# Mutational analysis of a nanobody designed against POP5

The target was ribonuclease P/MRP protein subunit POP5 from Mucoromycota.

Target sequence: MVRLKNRWLLFEFIFDDTPDKFHLSTSSSYSSLSQKFEALSTRDVYSVIKDSIQLNFGDYGVGCIAASISVKYFSPFTNIGVLRVSRDHYHIVWGAMTFISQIKTRSCLIRVLHLGGTIKQCQLSAINYDRDQILLLRRQAELRGDTKSVNVDELFEQSKNQIMAMEQ

Starting nanobody, numbered sequentially along the chain: QVKLEESGGGLVQAGRSLRLSCAASEHTFVIFKMGWFRQAPGKERESVAVINLITGSTSYADSVKGRFTISRDNAKKTLYLQMNSLKPEDTAVYYCAAVEFSPDGTKSWGQGTQVTVSS

The predicted pose of the binder on its target:
């Protein structure tokens, strides 16, 4: 029995609040209050990656990854995501991600956090990172004196369940 | 999918106050952001106020800062918009919106409630 050879990328969108890094003006690069409300989806992430592949690698690059690429998870709260792509062409996807500097008019960069051959290793890395980010954001809000009623345990369980629901 | 029901709209004289309510129910995932939007006749829908339910952070459109306050009653699971010092230009249909913590970033809208501010 021949198994398909895949690579699993765990990645994070970093939105620019540090103008020196991107030579952008300010953290208020949000153009409107609507942008603060918007949540990025797996479809949004796929679209920006595909557009970058088209721009930087042409029809050849899109043809190489079209049958194998799948964005399996994206957290609109922590901005981490998981995608699967063929072993033979993962470098096209990673390369294209390096060139992304904007999604839905927001300035950003993408950092790859984990590359591996198994979904399980990627899922474990994603769960740990997502949990740490949720806890960090909650602690920062508490230090600012913000009171909230959102159940952090429910967020962790939902995050874990969504990540573990990924299918090869 | 979350269901959102707005209430509290109506006709009110300029300078007076009104409080809108939005009840959220039937959500599968945790709701992490909510907001109020408005659409005047012949204009595009614009954001009025947004709250992050995890951090408690609030943000307002410049046109309503100092006059409107977004808040949530966690016991009643209700989002509010307190609108003070109303002006005729605040006349619009007001929509409640919510974003669920889901892989697709599911966003839901209420049916809207009319607010009319007379001179």

All structures and binding outcomes below were computed predictions, not measurements.

(1) When p.Ser102Asp and p.Gly105Asp were introduced into CDR3, predicted binding was impaired relative to the starting design, which remained the reference. Ser102 had only grazed target Phe74, Pro76 and Gln162, and Gly105 target Ala39. Two carboxylates may have suited these uncharged surroundings poorly, but the mutant could not be placed reliably on the target.

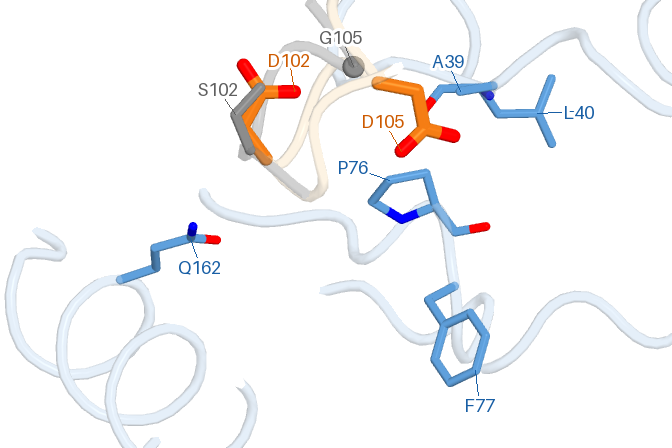
Mutations p.Ser102Asp and p.Gly105Asp laid onto the reference pose, with old side chains gray, new ones orange, and target Ala39, Pro76 and Gln162 blue. These views use one predicted model apiece and draw its polar contacts as dashes; a bond that most other predictions lack is treated as absent in the text.

(2) The predicted outcome of p.Thr28Tyr (CDR1) and p.Ala97Leu (CDR3) for target engagement was essentially no change, and neither was kept. Tyr28 made a backbone hydrogen bond to target Gln158, while Leu97, like alanine, lay against target Phe37. Gains elsewhere, including binder Ile54 against target Leu137, appeared to be offset by losses, including binder Phe29 against target Gln158.

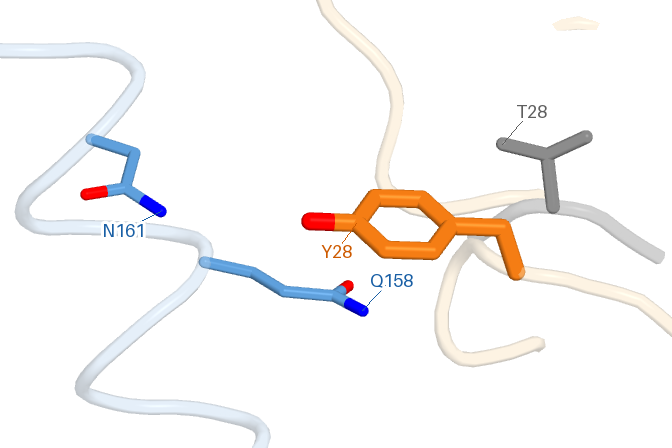
Mutation p.Thr28Tyr near target Gln158 and Asn161, with the reference laid onto the new pose.

(3) For the mutant carrying p.Phe29Trp (CDR1) and p.Phe101Lys (CDR3), modelled binding was far worse, with no dependable pose. Phe29 had rested on target Gln158, and Phe101 on target Phe77, Leu155, Gln158 and Ser159. Burying a lysine in that partly hydrophobic site was a plausible cost, though inseparable from the effect of the larger tryptophan.

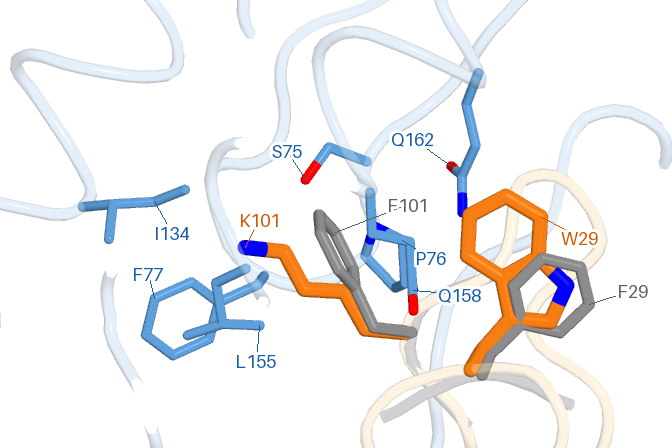
Mutations p.Phe101Lys and p.Phe29Trp on the reference pose, near target Phe77, Leu155 and Gln158.

(4) The pair p.Gly35Val (CDR1) and p.Phe101Leu was annotated as strongly affinity-reducing in the prediction. Gly35 had lain just within reach of target Phe37, where a branched side chain may have lacked room. Leucine kept position 101 hydrophobic, and without a reliable pose the loss could not be assigned to either mutation.

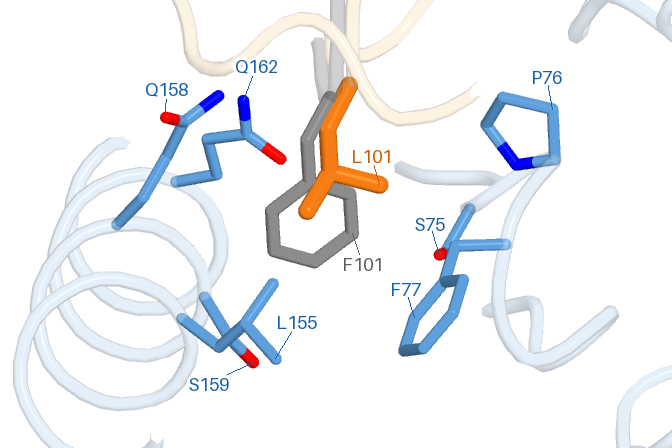
Mutation p.Phe101Leu among target Pro76, Phe77, Leu155 and Gln158.

(5) With p.Ala98Tyr and p.Phe101Thr introduced into CDR3, the computed verdict was severe impairment, and the binding mode was unresolved. Threonine offered less nonpolar surface to target Phe77 and Leu155. Tyrosine may also have crowded position 98, where alanine had scarcely reached target Phe37.

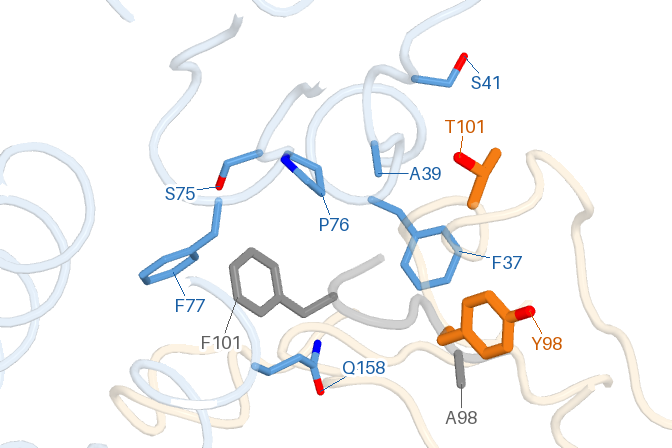
Mutations p.Phe101Thr and p.Ala98Tyr on the reference pose, with target Phe37, Pro76 and Phe77.

(6) The modelled outcome of p.Thr28Asp and p.Phe32Lys in CDR1 was a large loss of engagement, leaving no credible pose. Thr28 had made only marginal contact with target Gln158, whereas Phe32 had covered target Pro76 and Phe77. A charged, flexible side chain was probably a poor partner for those two rings.

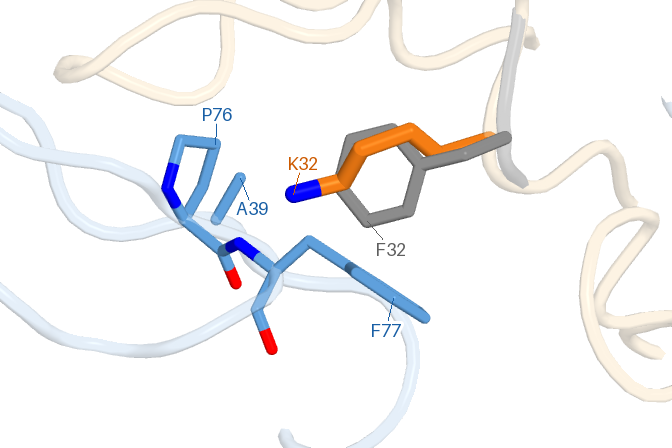
Mutation p.Phe32Lys on the reference pose, beside target Ala39, Pro76 and Phe77.

(7) For the p.Phe101Tyr and p.Gly105Pro mutant, predicted binding was better, and it became the reference. Tyr101 kept the packing against target Phe77 and Leu155 and added hydrogen bonds to target Ser75 and Asp130. Pro105 lay across target Ala39, Leu40 and Ser41, which glycine had left largely unused. Nearby, binder Pro103 gained a backbone-to-backbone hydrogen bond with target Thr42 and contact with target Tyr73. Proline may also have stiffened CDR3, but the gain belonged to the pair.

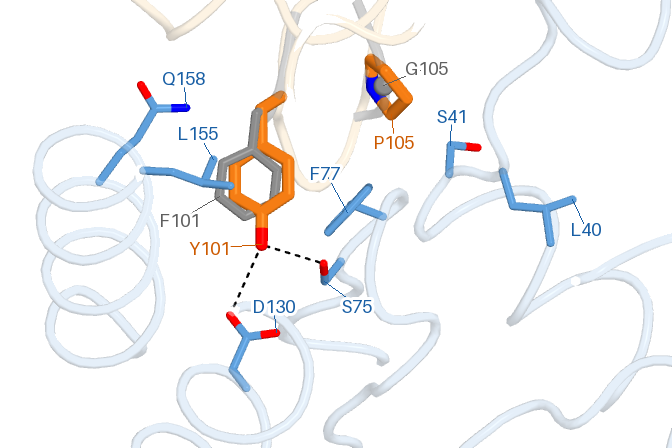
Mutations p.Phe101Tyr and p.Gly105Pro with target Leu40, Ser41, Ser75, Phe77 and Asp130.

(8) The CDR2 mutations p.Val50Thr and p.Thr55Ile were classed as affinity-reducing in the model. Thr50 still met target Leu33 and Phe37, but brought a hydroxyl to a nonpolar contact, a possible penalty. Ile55 touched target Leu137 in place of Phe77, and binder framework residue Ser47 lost its hydrogen bonding to target Ser34.

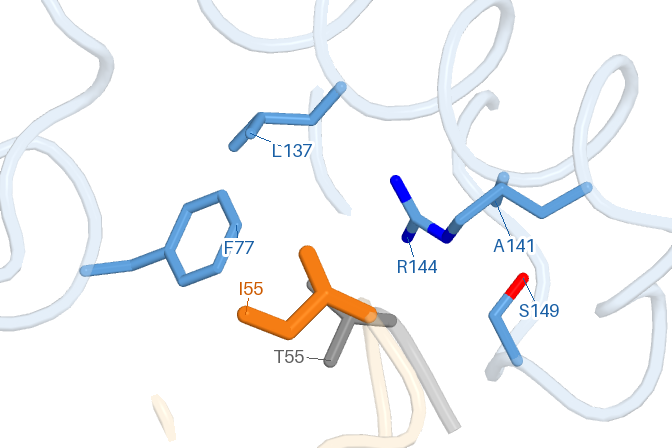
Mutation p.Thr55Ile near target Phe77, Leu137 and Arg144.

(9) When p.Ala98Val and p.Lys107Glu were introduced into CDR3, predicted binding was greatly impaired and no trustworthy pose emerged. Lys107 had lain against target Phe37 and formed a salt bridge with target Glu38, so reversing its charge probably replaced attraction with repulsion. Valine also enlarged position 98, previously in only faint contact with target Phe37.

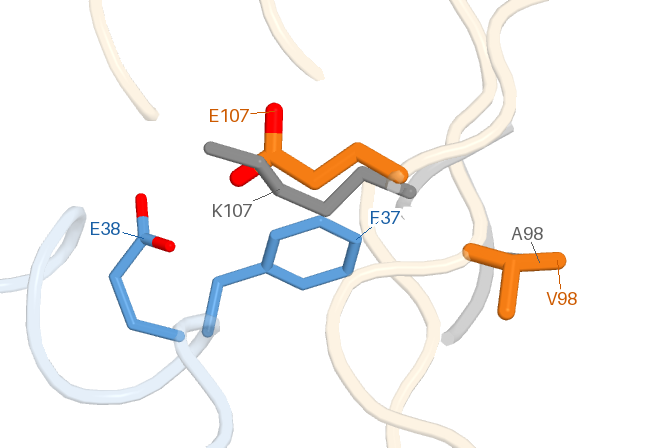
Mutations p.Lys107Glu and p.Ala98Val on the reference pose, beside target Phe37 and Glu38.

(10) The computed outcome of p.Ile54Arg (CDR2) and p.Tyr101Lys was a large loss of engagement. Ile54 had nestled against target Phe77, Val150 and Leu155, a hydrophobic patch partly shared with binder Tyr101. Two positive charges there were presumably costly to strip of water, although the mutant's placement was too uncertain to show new contacts.

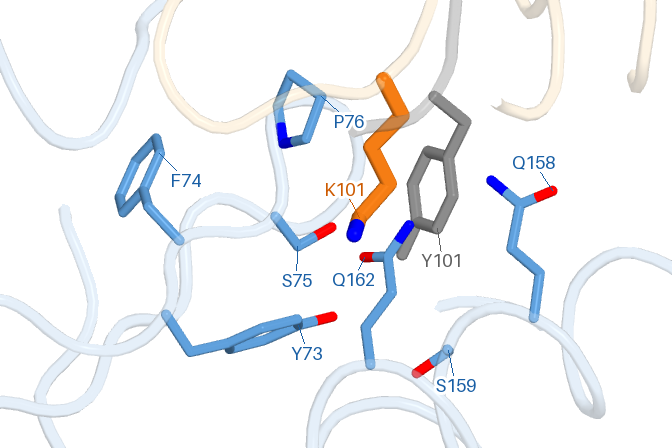
Mutation p.Tyr101Lys on the reference pose, near target Ser75, Pro76 and Gln162.

(11) For the p.Phe32Tyr and p.Pro105Met mutant, modelled binding was worse. Tyr32 hydrogen-bonded to the backbone of target Pro76 but left target Phe77, while Met105 exchanged target Leu40 for Pro76. Binder Asp104 also lost a hydrogen bond to target Thr42. New polar contacts, including binder Tyr101 to target Tyr73, apparently did not compensate.

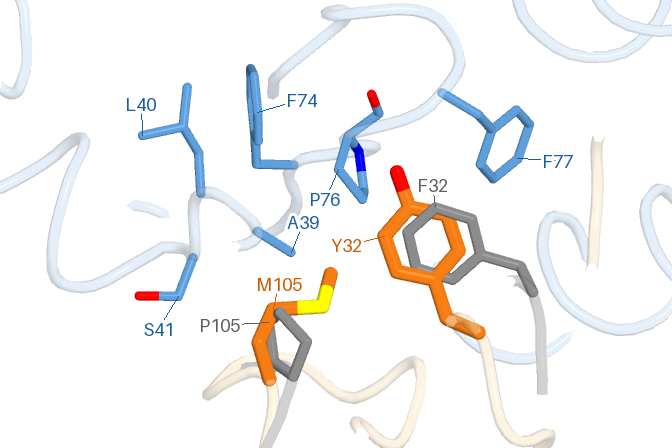
Mutations p.Pro105Met and p.Phe32Tyr with target Ala39, Leu40, Pro76 and Phe77.

(12) The CDR3 pair p.Asp104Phe and p.Lys107Leu was predicted to be strongly affinity-reducing and gave no reliable pose. Asp104 had hydrogen-bonded to target Thr42, and Lys107 had paired with target Glu38. Hydrocarbon side chains could reproduce neither interaction, which may account for the loss.

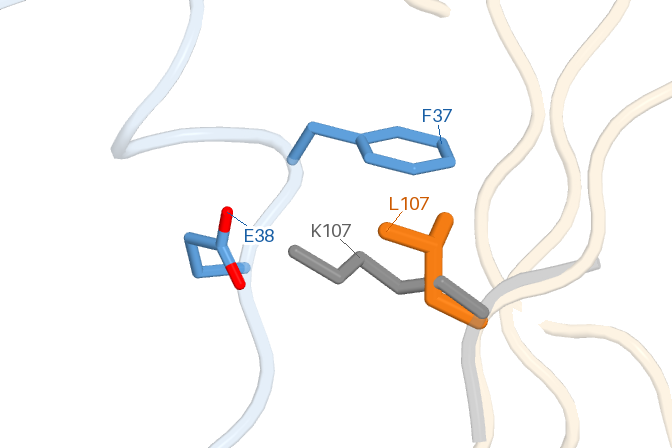
Mutation p.Lys107Leu on the reference pose, beside target Phe37 and Glu38.

(13) With p.Thr55His and p.Ala98Ile introduced, the computed verdict was severe impairment. Thr55 had contacted target Phe77 and Ala98 had brushed target Phe37, but no dependable new contacts were available to explain the result. Ile98 followed Tyr98 and Val98 in accompanying a large loss, suggesting little room at that position.

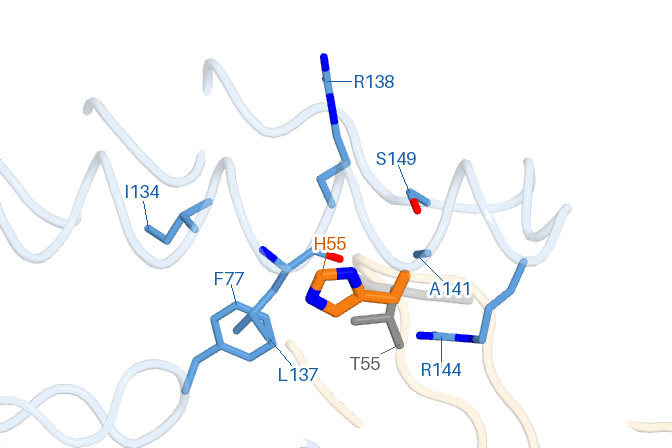
Mutation p.Thr55His on the reference pose, near target Phe77, Leu137 and Arg144.

(14) The predicted outcome of p.Gly35Phe and p.Ser102Met was a large loss of engagement, with the pose unresolved. Both original residues had only skimmed the target, Gly35 at target Phe37 and Ser102 at target Phe74, Pro76 and Gln162. Together with mutants 1 and 4, this suggested that sparse contact did not imply space for a larger side chain.

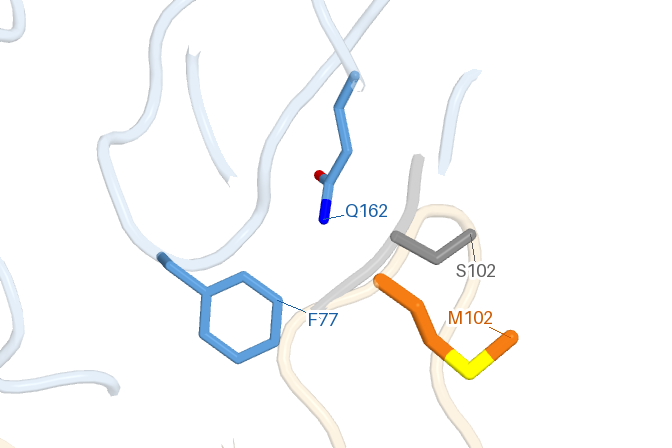
Mutation p.Ser102Met near target Phe77 and Gln162.

(15) For the p.Thr55Arg and p.Pro103Asn mutant, modelled binding was better, and both mutations entered the reference. Arg55 hydrogen-bonded to the backbone of target Phe77, against which threonine had packed, and reached target Leu137. Asn103 preserved proline's backbone pairing with target Thr42 and contact with target Tyr73, lost contact with target Gln162, and added a hydrogen bond to the backbone of target Phe74. Both polar side chains thus found main-chain partners, a plausible source of their joint benefit.

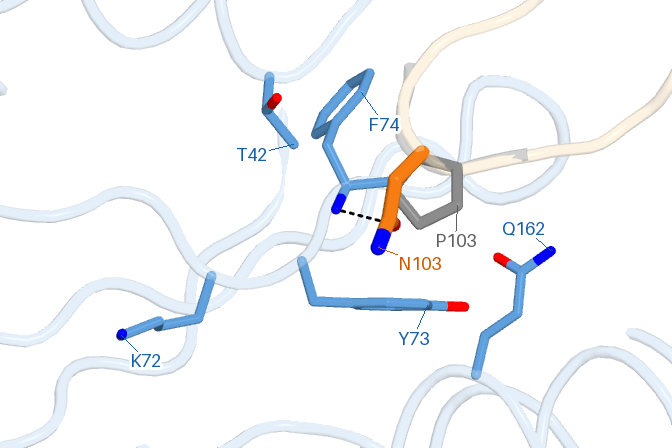
Mutation p.Pro103Asn with target Thr42, Tyr73 and Phe74.

(16) The CDR3 pair p.Val99Ile and p.Tyr101Leu was annotated as affinity-enhancing in the prediction and was carried into the reference. Ile99, one carbon larger than valine, extended its contact from target Phe37 to Glu38 and Ala39. Leu101 stayed against target Pro76 and Phe77 and kept a backbone hydrogen bond to target Gln158, but gave up contact with target Leu155 and hydrogen bonds to target Tyr73 and Ser75. An aromatic ring was therefore dispensable here, which pointed to Val35 as the likelier problem in mutant 4, although the backgrounds differed.

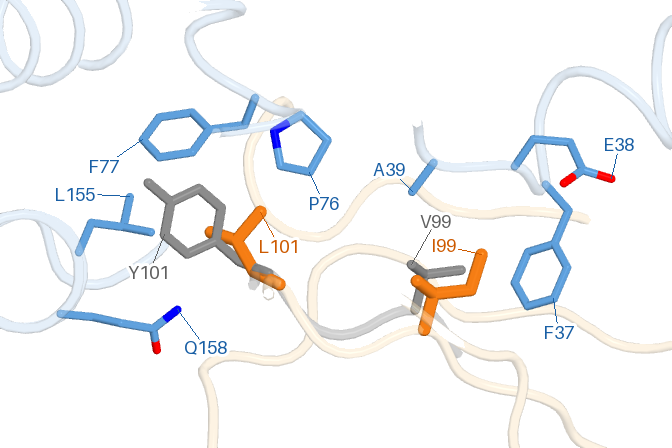
Mutations p.Tyr101Leu and p.Val99Ile with target Phe37, Glu38, Ala39, Pro76 and Phe77.

(17) When p.Phe32Ile and p.Lys107Arg were introduced, predicted binding was greatly impaired, and the reference was retained. Ile32 reached target Pro76 but no longer Ala39 or Phe77. Arg107 remained against target Phe37 without the salt bridge to target Glu38. Conserving hydrophobicity and charge was apparently insufficient when side-chain shape changed.

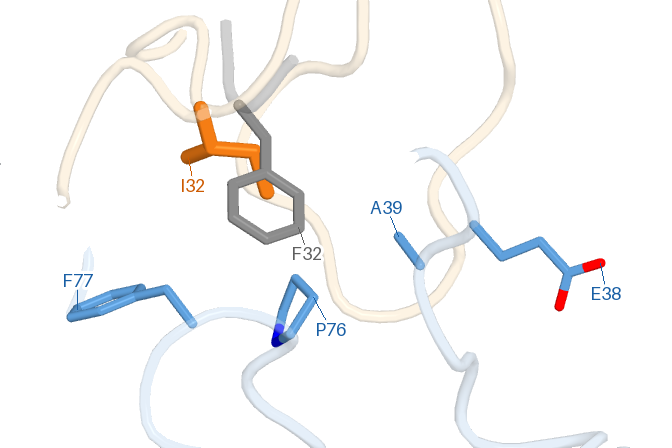
Mutation p.Phe32Ile beside target Ala39, Pro76 and Phe77.

The best design was mutant 16, which had a confidently modelled interface and was predicted to bind far better than the start. It carried p.Thr55Arg, p.Val99Ile, p.Phe101Leu, p.Pro103Asn and p.Gly105Pro.

Final sequence: QVKLEESGGGLVQAGRSLRLSCAASEHTFVIFKMGWFRQAPGKERESVAVINLIRGSTSYADSVKGRFTISRDNAKKTLYLQMNSLKPEDTAVYYCAAIELSNDPTKSWGQGTQVTVSS

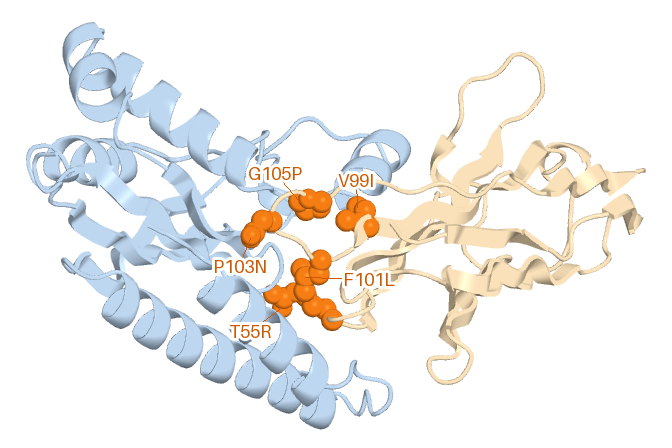
The final complex, with the target pale blue, the binder pale orange and side chains differing from the start as orange spheres.

The predictions favored nonpolar cover for two target patches. Around target Phe37 and Ala39, this came from binder Phe37, Val50, Ala97, Ile99 and Pro105. Around target Pro76, Phe77 and Leu155, it came from binder Val30, Phe32, Ile54 and a sizeable uncharged residue at 101, either leucine or an aromatic. Polar groups were favored where they had specific partners: binder Lys107 with target Glu38, and binder Arg55 and Asn103 with the target backbone.

Because mutations were always paired, preferences at single positions remained inferences. On the binder, the predictions argued against charge at 32, 54 or 101, added polarity at 50, larger side chains at 35, 98 or 102, and even conservative replacement of Phe32 or Lys107.